# Fitting a minibinder to a DUF403 domain-containing protein

How can a small protein cover exposed hydrophobic side chains when they lie among acids and bases? This mostly helical site on a DUF403 domain-containing protein from Arcobacteraceae poses that problem: burying nonpolar surface is generally favorable, but taking water away from a charge is costly unless a partner replaces it. All structures and binding outcomes here come from computation, with no experimental measurement behind them.

Target sequence: MEQLLTTNVANNLYWFGRYLERVEATLIETLFHFDKIVDIDKDSGKKFYKKLGIDIEYTNAKDFLKESIFGKHDANIYKLISYAKENAIISRSNIDTEAFGSVIELADLLKHSSHANFSIDCRFIEYILSLISQIWGELTRREKRDTSDYFIRLGKFVEKVDFHLRVGHDKEFSLVVIEEIDKIATILAPNAKFKTYDENDTYEAILNSVNSKINKIIVEEE

Starting binder, 66 residues: MTPREEILADFLQVMKIAARGKIEEADRKLEEFIEKTKEGLPGGEGSRLIFFMTQFYNDIRFNNVQ

Folding the sequences together gives this model.
């Protein structure tokens, strides 16, 4: 790595990756719980959001989708996409031009969809997910990555660990992702020593150690 | 264990094969697993799970760090 970033730019690229992944992961789970609200358990969406520390309210499955995107809570998708956009704007010189344009387009889509009469259904959610997949594809198209790309991917993978641990997926998924985080950490901070993890480590120990690792990487970039 | 949980456990094994660098085997296993998921969870639920698995697999498979 010959390119150096300021701590501020590195942090914004990292959080851009975090927020974009959080949007994607939350929407995938939203689609799963939509089906359950319709067929199995009307409270399925409340149980999911409770794992994120959020008390969501909705009257039916269709309203659940609307509340997921535009509801008055800290994980609403419009807010999270707005955060990703803000981080992308601050770091725009370090983001692929097409990916940046696609992020702006996604944010504009959500803004225009906030009108009271706009109907939100599963196909709209799937369309948002396809746009996010396009953004990731544009960000990762290059054969050789620079420091900016590594910070974005670091954010993506840390969010993947954080999210899967919160929602109670098998810890081994997070351990697989941590191996990828460690590969990136070795590139960004080759002299730093990071501890390894196994399935016997507690949830909190894993997450705390990952966060400590990220703090070391961002500080060392200066 | 729910059908979703069982499918995710099987998918984890595919991810481990990919993590060990056996990419052609992992790709083949993923295709087999997608076919199994289509048969076991037809319709929208299966399609959504396949989308999740494909995106998650691609995130790991194409992480070309040096």
């Amino acid at each position: 790595m010959e390119q150096l970033l300021t701590t501020n730019v590195a942090n914004n690229l990292y959080w851009f990756g975090r927020y974009l992944e959080r949007v994607e992961a939350t929407l995938i789970e939203t689609l799963f719980h939509f089906d359950k609200i319709v067929d199995i358990d009307k409270d399925s969406g409340k149980k999911f959001y409770k794992k994120l520390g959020i008390d969501i309210e909705y009257t039916n499955a269709k309203d659940f989708l609307k509340e997921s995107i535009f509801g008055k809570h800290d994980a609403n998708i419009y807010k999270l996409i707005s955060y990703a956009k803000e981080n992308a704007i601050i770091s725009r010189s370090n983001i692929d031009t097409e990916a940046f344009g696609s992020v702006i387009e996604l944010a504009d889509l959500l803004k225009h969809s906030s009108h009271a009469n706009f109907s939100i259904d599963c196909r709209f959610i799937e369309y948002i997910l396809s746009l996010i997949s396009q953004i990731w594809g544009e960000l990762t198209r290059r054969e050789k990555r620079d420091t900016s790309d590594y910070f974005i991917r670091l954010g993506k993978f840390v969010e993947k660990v954080d999210f899967h641990l919160r929602v109670g997926h098998d810890k081994e998924f997070s351990l697989v992702v941590i191996e990828e985080i460690d590969k990136i950490a070795t590139i960004l901070a080759p002299n730093a020593k990071f501890k390894t993890y196994d399935e016997n480590d507690t949830y909190e120990a894993i997450l705390n150690s990952v966060n400590s690792k990220i703090n070391k990487i961002i500080v060392e970039e200066e | 264990m729910t059908p979703r949980e069982e499918i995710l456990a099987d998918f984890l094994q595919v991810m481990k094969i990919a993590a060990r660098g056996k990419i052609e085997e992992a790709d083949r296993k993923l295709e087999e697993f997608i076919e199994k998921t289509k048969e076991g969870l037809p319709g929208g639920e299966g399609s959504r799970l396949i989308f999740f698995m494909t995106q998650f697999y691609n995130d790991i498979r194409f992480n070309n760090v040096q």

The binder meets the target through its first and third helices. Each variant is compared with the parent sequence, meaning the best design up to that point, and every mutation is in the binder.

## p.Gln55Lys + p.Phe56Ser

What do a new lysine and serine in helix 3 do? The ranking hardly moves, and the parent sequence stays. Lys55 trades a hydrogen bond to target Ser133 for salt bridges to target Glu21 and Glu24, but approaches the target's like-charged Lys160. Ser56 gives up most of the ring's packing against target Lys160, His164, Phe173 and Val177. Gains and losses may cancel.

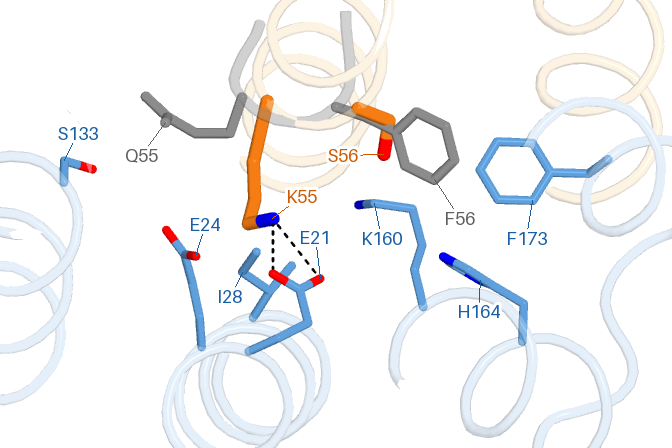
Binder p.Gln55Lys + p.Phe56Ser, with old side chains gray, new ones orange, and target residues including Glu21, Glu24 and Phe173 blue. Each close-up shows one of several predicted models, with close polar atoms joined by dashes; a bond that most other predictions lack is treated as absent in the text.

## p.Arg4Gly + p.Lys16Leu

What if helix 1 loses two positive charges? The variant ranks far worse. Arg4 and Lys16 form salt bridges with target Glu29 and Glu172, respectively, which neither replacement can make. The variant cannot be placed reliably, so its contacts offer no explanation.

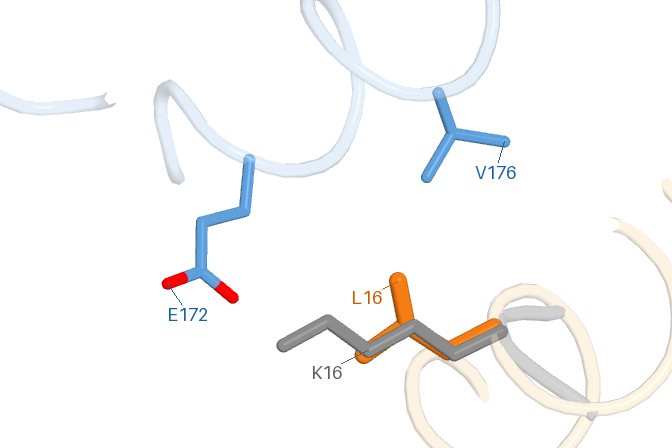
Binder p.Lys16Leu, overlaid on the parent's pose, near target Glu172 and Val176.

## p.Leu8Phe + p.Asn63Lys

How does a ring in helix 1 fare alongside a lysine in helix 3? Predicted affinity decreases sharply. In the parent sequence, Leu8 touches target Phe173, while Asn63 hydrogen-bonds to target Arg153 and Glu180. Added bulk or charge could be responsible, but the new binding geometry is too uncertain to tell.

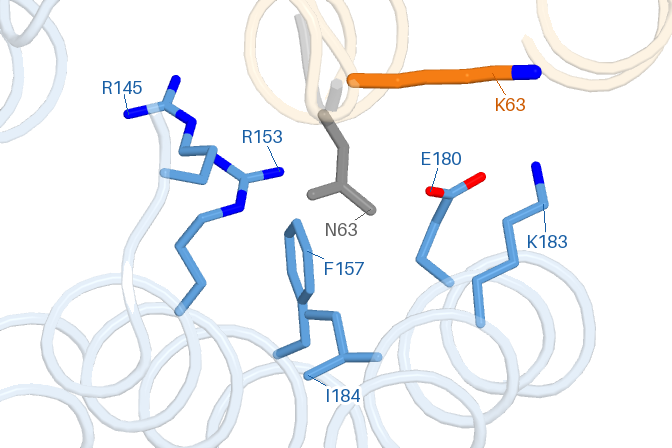
Binder p.Asn63Lys among target Arg153, Phe157, Glu180 and Lys183.

## p.Phe56His

Does a more polar ring in helix 3 matter? The variant scores about level with the parent sequence and is not kept. His56 still lies against target Lys160, His164 and Phe173, and adds hydrogen bonds to the first two. These may offset lost packing, including that against target Val177.

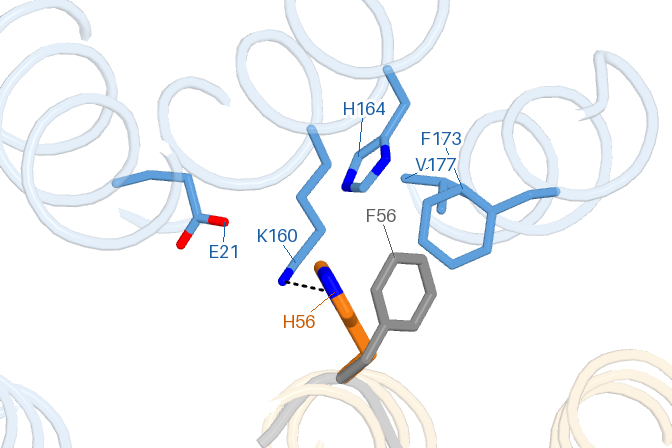
Binder p.Phe56His beside target Lys160, His164, Phe173 and Val177.

## p.Phe62Trp

What comes of a larger ring near the end of helix 3? This variant ranks far better and becomes the parent sequence. Phe62 only grazes target Arg145 and Arg153, whereas Trp62 rests against target Thr140, Arg145, Tyr150 and Arg153, with a backbone hydrogen bond to that same Arg145. The broad indole probably fills space that phenylalanine leaves open, and its face suits aromatic and arginine neighbors. Elsewhere, binder Met15 gains contact with target Phe173 and Val176, while binder Asn63 loses its hydrogen bond to target Arg153.

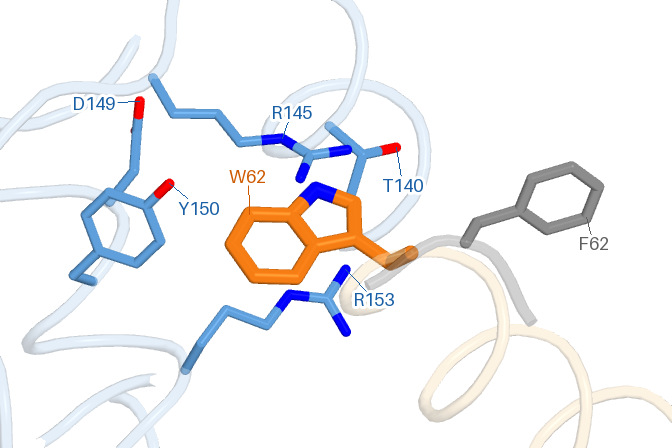
Binder p.Phe62Trp with target Thr140, Arg145, Tyr150 and Arg153.

## p.Leu12Asp + p.Phe52Glu

What happens when acids replace hydrophobic residues in helices 1 and 3? The result is a much poorer predicted binder. Leu12 sits against target Glu172 and Phe173, but Asp12 only brushes the surface. Glu52 keeps none of the ring's contact with target Ile28 and His164, and the binder shifts. Lost packing and repulsion from target Glu172 are plausible causes, though neither mutation is tested alone.

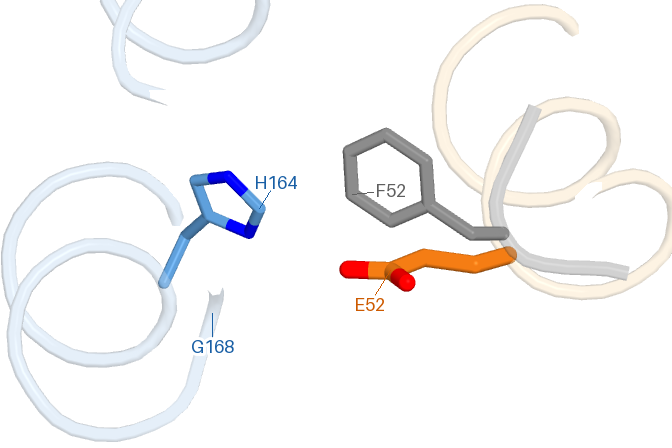
Binder p.Phe52Glu near target His164 and Gly168, with the old binder overlaid on the new pose.

## p.Asn63Leu

How does leucine compare with the similarly sized asparagine in helix 3? It scores below the parent sequence. Asn63 hydrogen-bonds to the side chain and backbone of target Glu180 and touches target Phe157 and Ile184. Leu63 leans on target Glu180, Lys183 and Ile184, so the cost may lie in the missing hydrogen bonds or the lost aromatic contact.

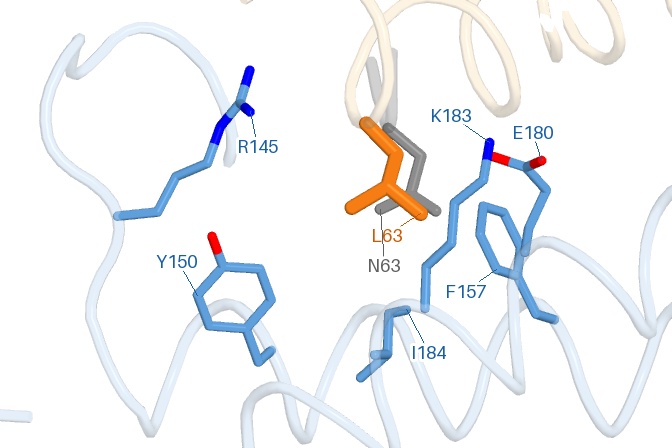
Binder p.Asn63Leu with target Phe157, Glu180, Lys183 and Ile184.

## p.Arg4Trp + p.Met15Phe + p.Asn64Lys

What follows from two new rings in helix 1 and a lysine in helix 3? Predicted affinity decreases steeply, and no dependable arrangement emerges. The mutations remove Arg4's salt bridge to target Glu29, enlarge the residue facing target Phe173 and Val176, and replace an amide that hydrogen-bonds to target Glu180 and Lys183. This variant cannot separate their effects.

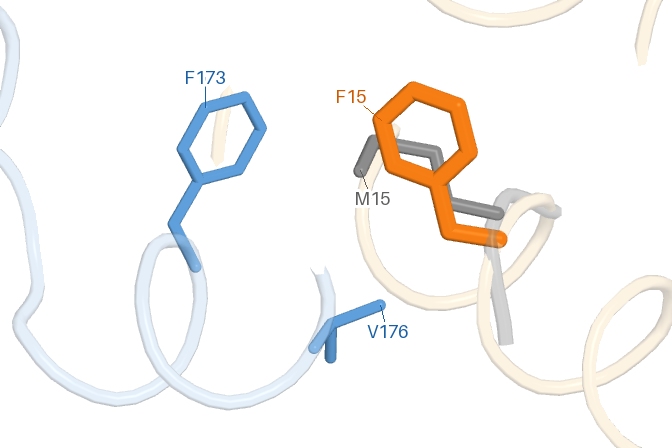
Binder p.Met15Phe beside target Phe173 and Val176.

## p.Arg4Phe + p.Arg48Lys + p.Ile60Asn

And if two arginines and an isoleucine change together? The variant scores far below the parent sequence, and its placement is uncertain. Arg4 again loses its charge. In helix 3, lysine may not span target Asp35 and Glu126 as Arg48 does, and asparagine offers less nonpolar surface where Ile60 touches target Glu180. Any of these could contribute.

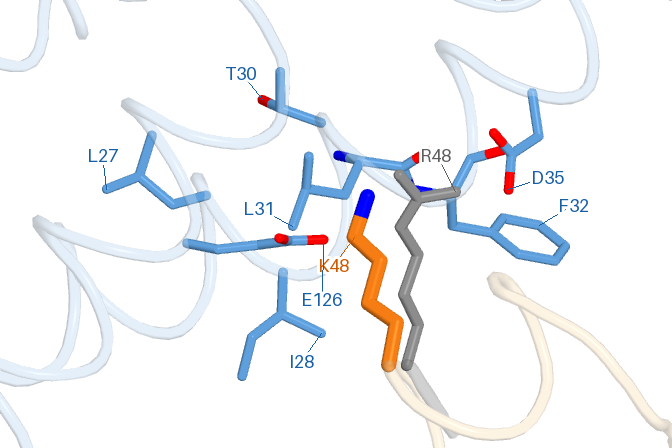
Binder p.Arg48Lys, overlaid on the parent's pose, near target Leu31, Asp35 and Glu126.

## p.Arg4Leu + p.Phe52Ala

What is the effect of smaller side chains in helices 1 and 3? Predicted affinity increases, and both mutations carry forward. Leu4 gives up arginine's contacts with target Glu29 and Phe32. Ala52 still touches target Ile28 but no longer reaches target His164, while binder Gln55 regains a hydrogen bond to target Ser133. Less bulk may let helix 3 settle, but the contacts do not clearly explain the gain or assign it to either mutation.

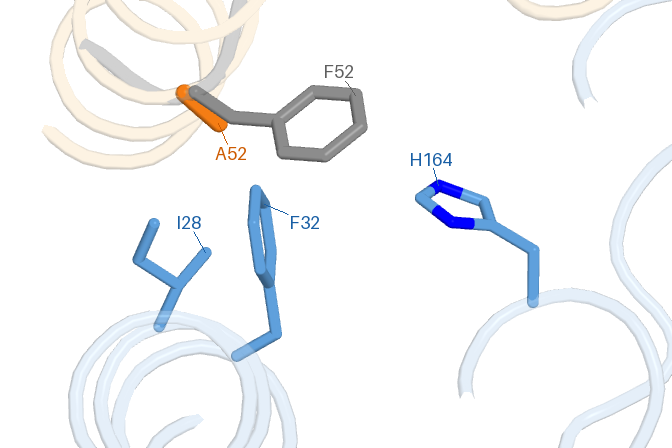
Binder p.Phe52Ala with target Ile28, Phe32 and His164.

## p.Met15Leu + p.Phe33Leu + p.Gly44Arg

Where does one mutation in each helix lead? It gives a better predicted binder, which becomes the parent sequence. Gly44 has no lasting target contact, whereas Arg44 forms a salt bridge with target Asp35. Leu15 keeps target Phe173 but loses target Val176, and binder position 33 stays off the interface. Binder Leu8 and Ala52 also lose packing. The new charge pair is a plausible reason for the gain, though it is not isolated.

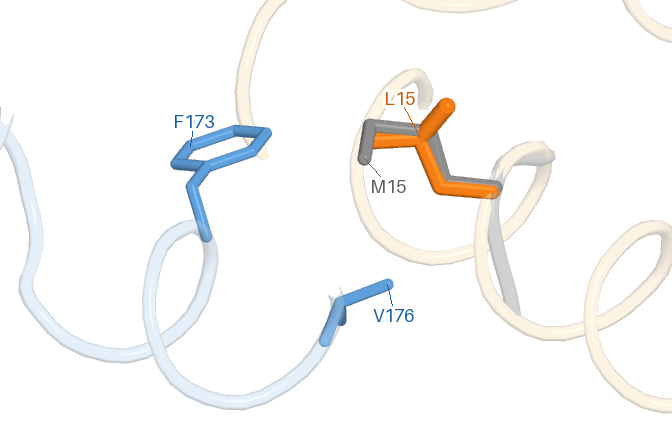
Binder p.Met15Leu next to target Phe173 and Val176.

## p.Asn64Lys

What does this lysine at the end of helix 3 do alone? It ranks far worse, leaving no trustworthy model of the complex. Asn64 can both donate and accept hydrogen bonds, which suits target Glu180 and Lys183. Lysine only donates and may repel the latter. This mutation could also account for the poor result of the earlier triple containing it.

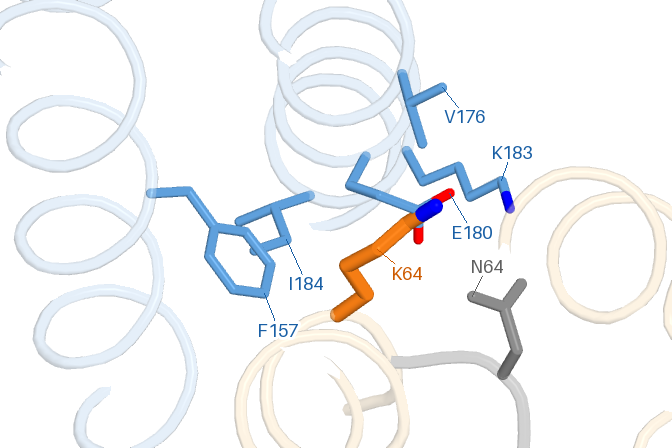
Binder p.Asn64Lys, overlaid on the parent's pose, near target Glu180 and Lys183.

## p.Leu30Met + p.Phe51Tyr + p.Asn63Leu

How does Leu63 fare with a new methionine and tyrosine? Predicted affinity is essentially unchanged, so the parent sequence stays. Tyr51 keeps the ring's packing against target Ile28 and Leu129 and adds a hydrogen bond to target Ser133. Leu63 again forfeits hydrogen bonding and contact with target Phe157, while binder position 30, in helix 2, remains off the interface. Tyrosine may compensate, but the parent sequence has also changed since Leu63 was tried alone.

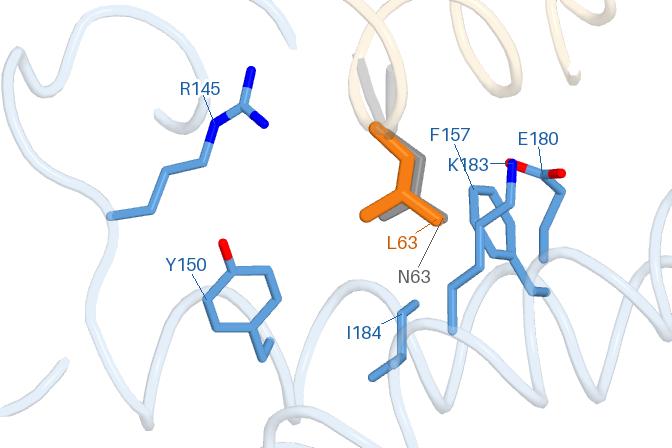
Binder p.Asn63Leu amid target Phe157, Glu180, Lys183 and Ile184.

## p.Leu8Ser

Does a small polar residue here in helix 1 make a difference? The variant ranks about the same and is set aside. Both leucine and serine merely skim target Phe173, so there is probably little packing to lose.

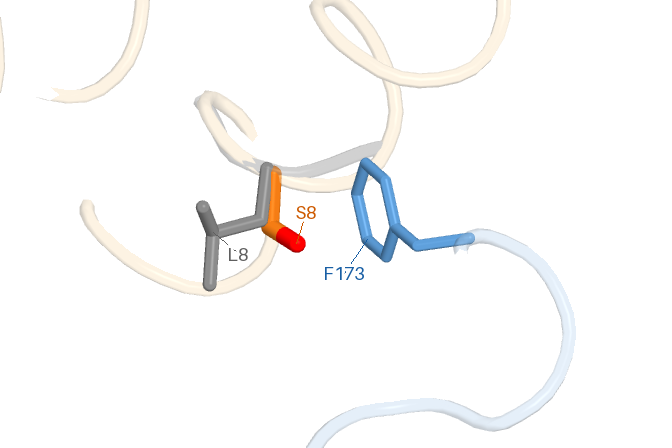
Binder p.Leu8Ser near target Phe173.

## p.Leu30Met + p.Gln55Arg

What about methionine in helix 2 with arginine in helix 3? The pair scores on a par with the parent sequence, which is retained. Arg55 preserves glutamine's hydrogen bond to target Ser133 and adds a salt bridge to target Glu24, while Met30 makes no lasting target contact. The cost of desolvating the charges may cancel their attraction.

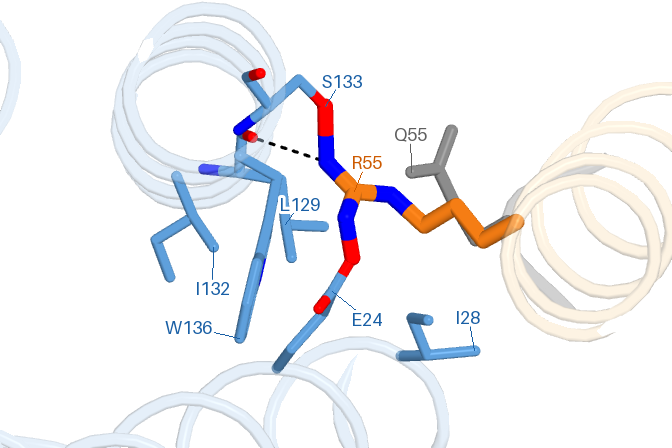
Binder p.Gln55Arg with target Glu24, Leu129 and Ser133.

## p.Asn63Met

How does a flexible nonpolar chain fare at binder position 63? It is an equally good predicted binder, near enough, and is not adopted. Met63 loses the hydrogen bonds to target Glu180 but lies against that residue and target Phe157 and Ile184. Unlike leucine, it keeps the aromatic contact, which may explain why it is tolerated alone.

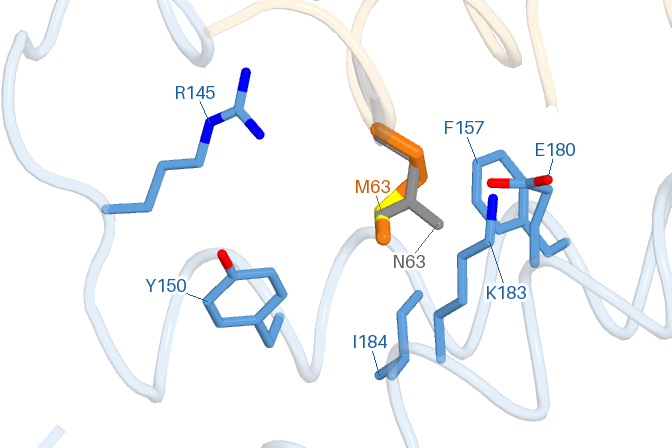
Binder p.Asn63Met beside target Phe157, Glu180 and Ile184.

## Which design ranks best?

The best carries p.Arg4Leu + p.Met15Leu + p.Phe33Leu + p.Gly44Arg + p.Phe52Ala + p.Phe62Trp. It ranks far better than the start, and its interface is predicted with confidence.

Final sequence: MTPLEEILADFLQVLKIAARGKIEEADRKLEELIEKTKEGLPGREGSRLIFAMTQFYNDIRWNNVQ

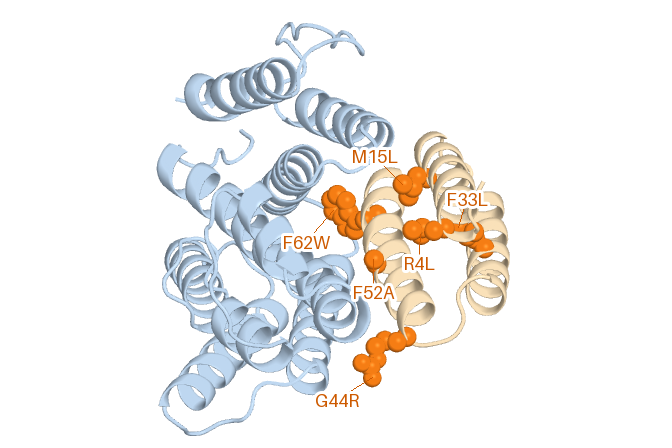
The whole final complex, with the target pale blue, the binder pale orange, and side chains that differ from the start as orange spheres.

## What does this target want from a binder?

The predictions most clearly favor tryptophan at binder position 62, against target Arg145, Tyr150 and Arg153. Nearby, they favor binder Asn64 facing target Glu180 and Lys183, and asparagine or methionine at binder position 63, reaching target Phe157.

The rest of the modelled interface matches charge to charge and nonpolar surface to nonpolar surface, though most of these contacts are not tested singly. Binder Arg44 and Arg48 meet target Asp35, and binder Asp59 pairs with target Arg153, Lys156 and Lys160. An aromatic ring at binder position 51 covers target Ile28 and Leu129, while binder Phe11, Leu12, Leu15 and Phe56 gather around target Phe173. Binder positions 8, 55 and 56 tolerate the polar replacements tried, and position 52 can be small.

The predictions argue against lysine at binder position 64, against leucine alone at 63, and against acids at 12 and 52 together. They also caution that an extra salt bridge or hydrogen bond need not raise predicted affinity.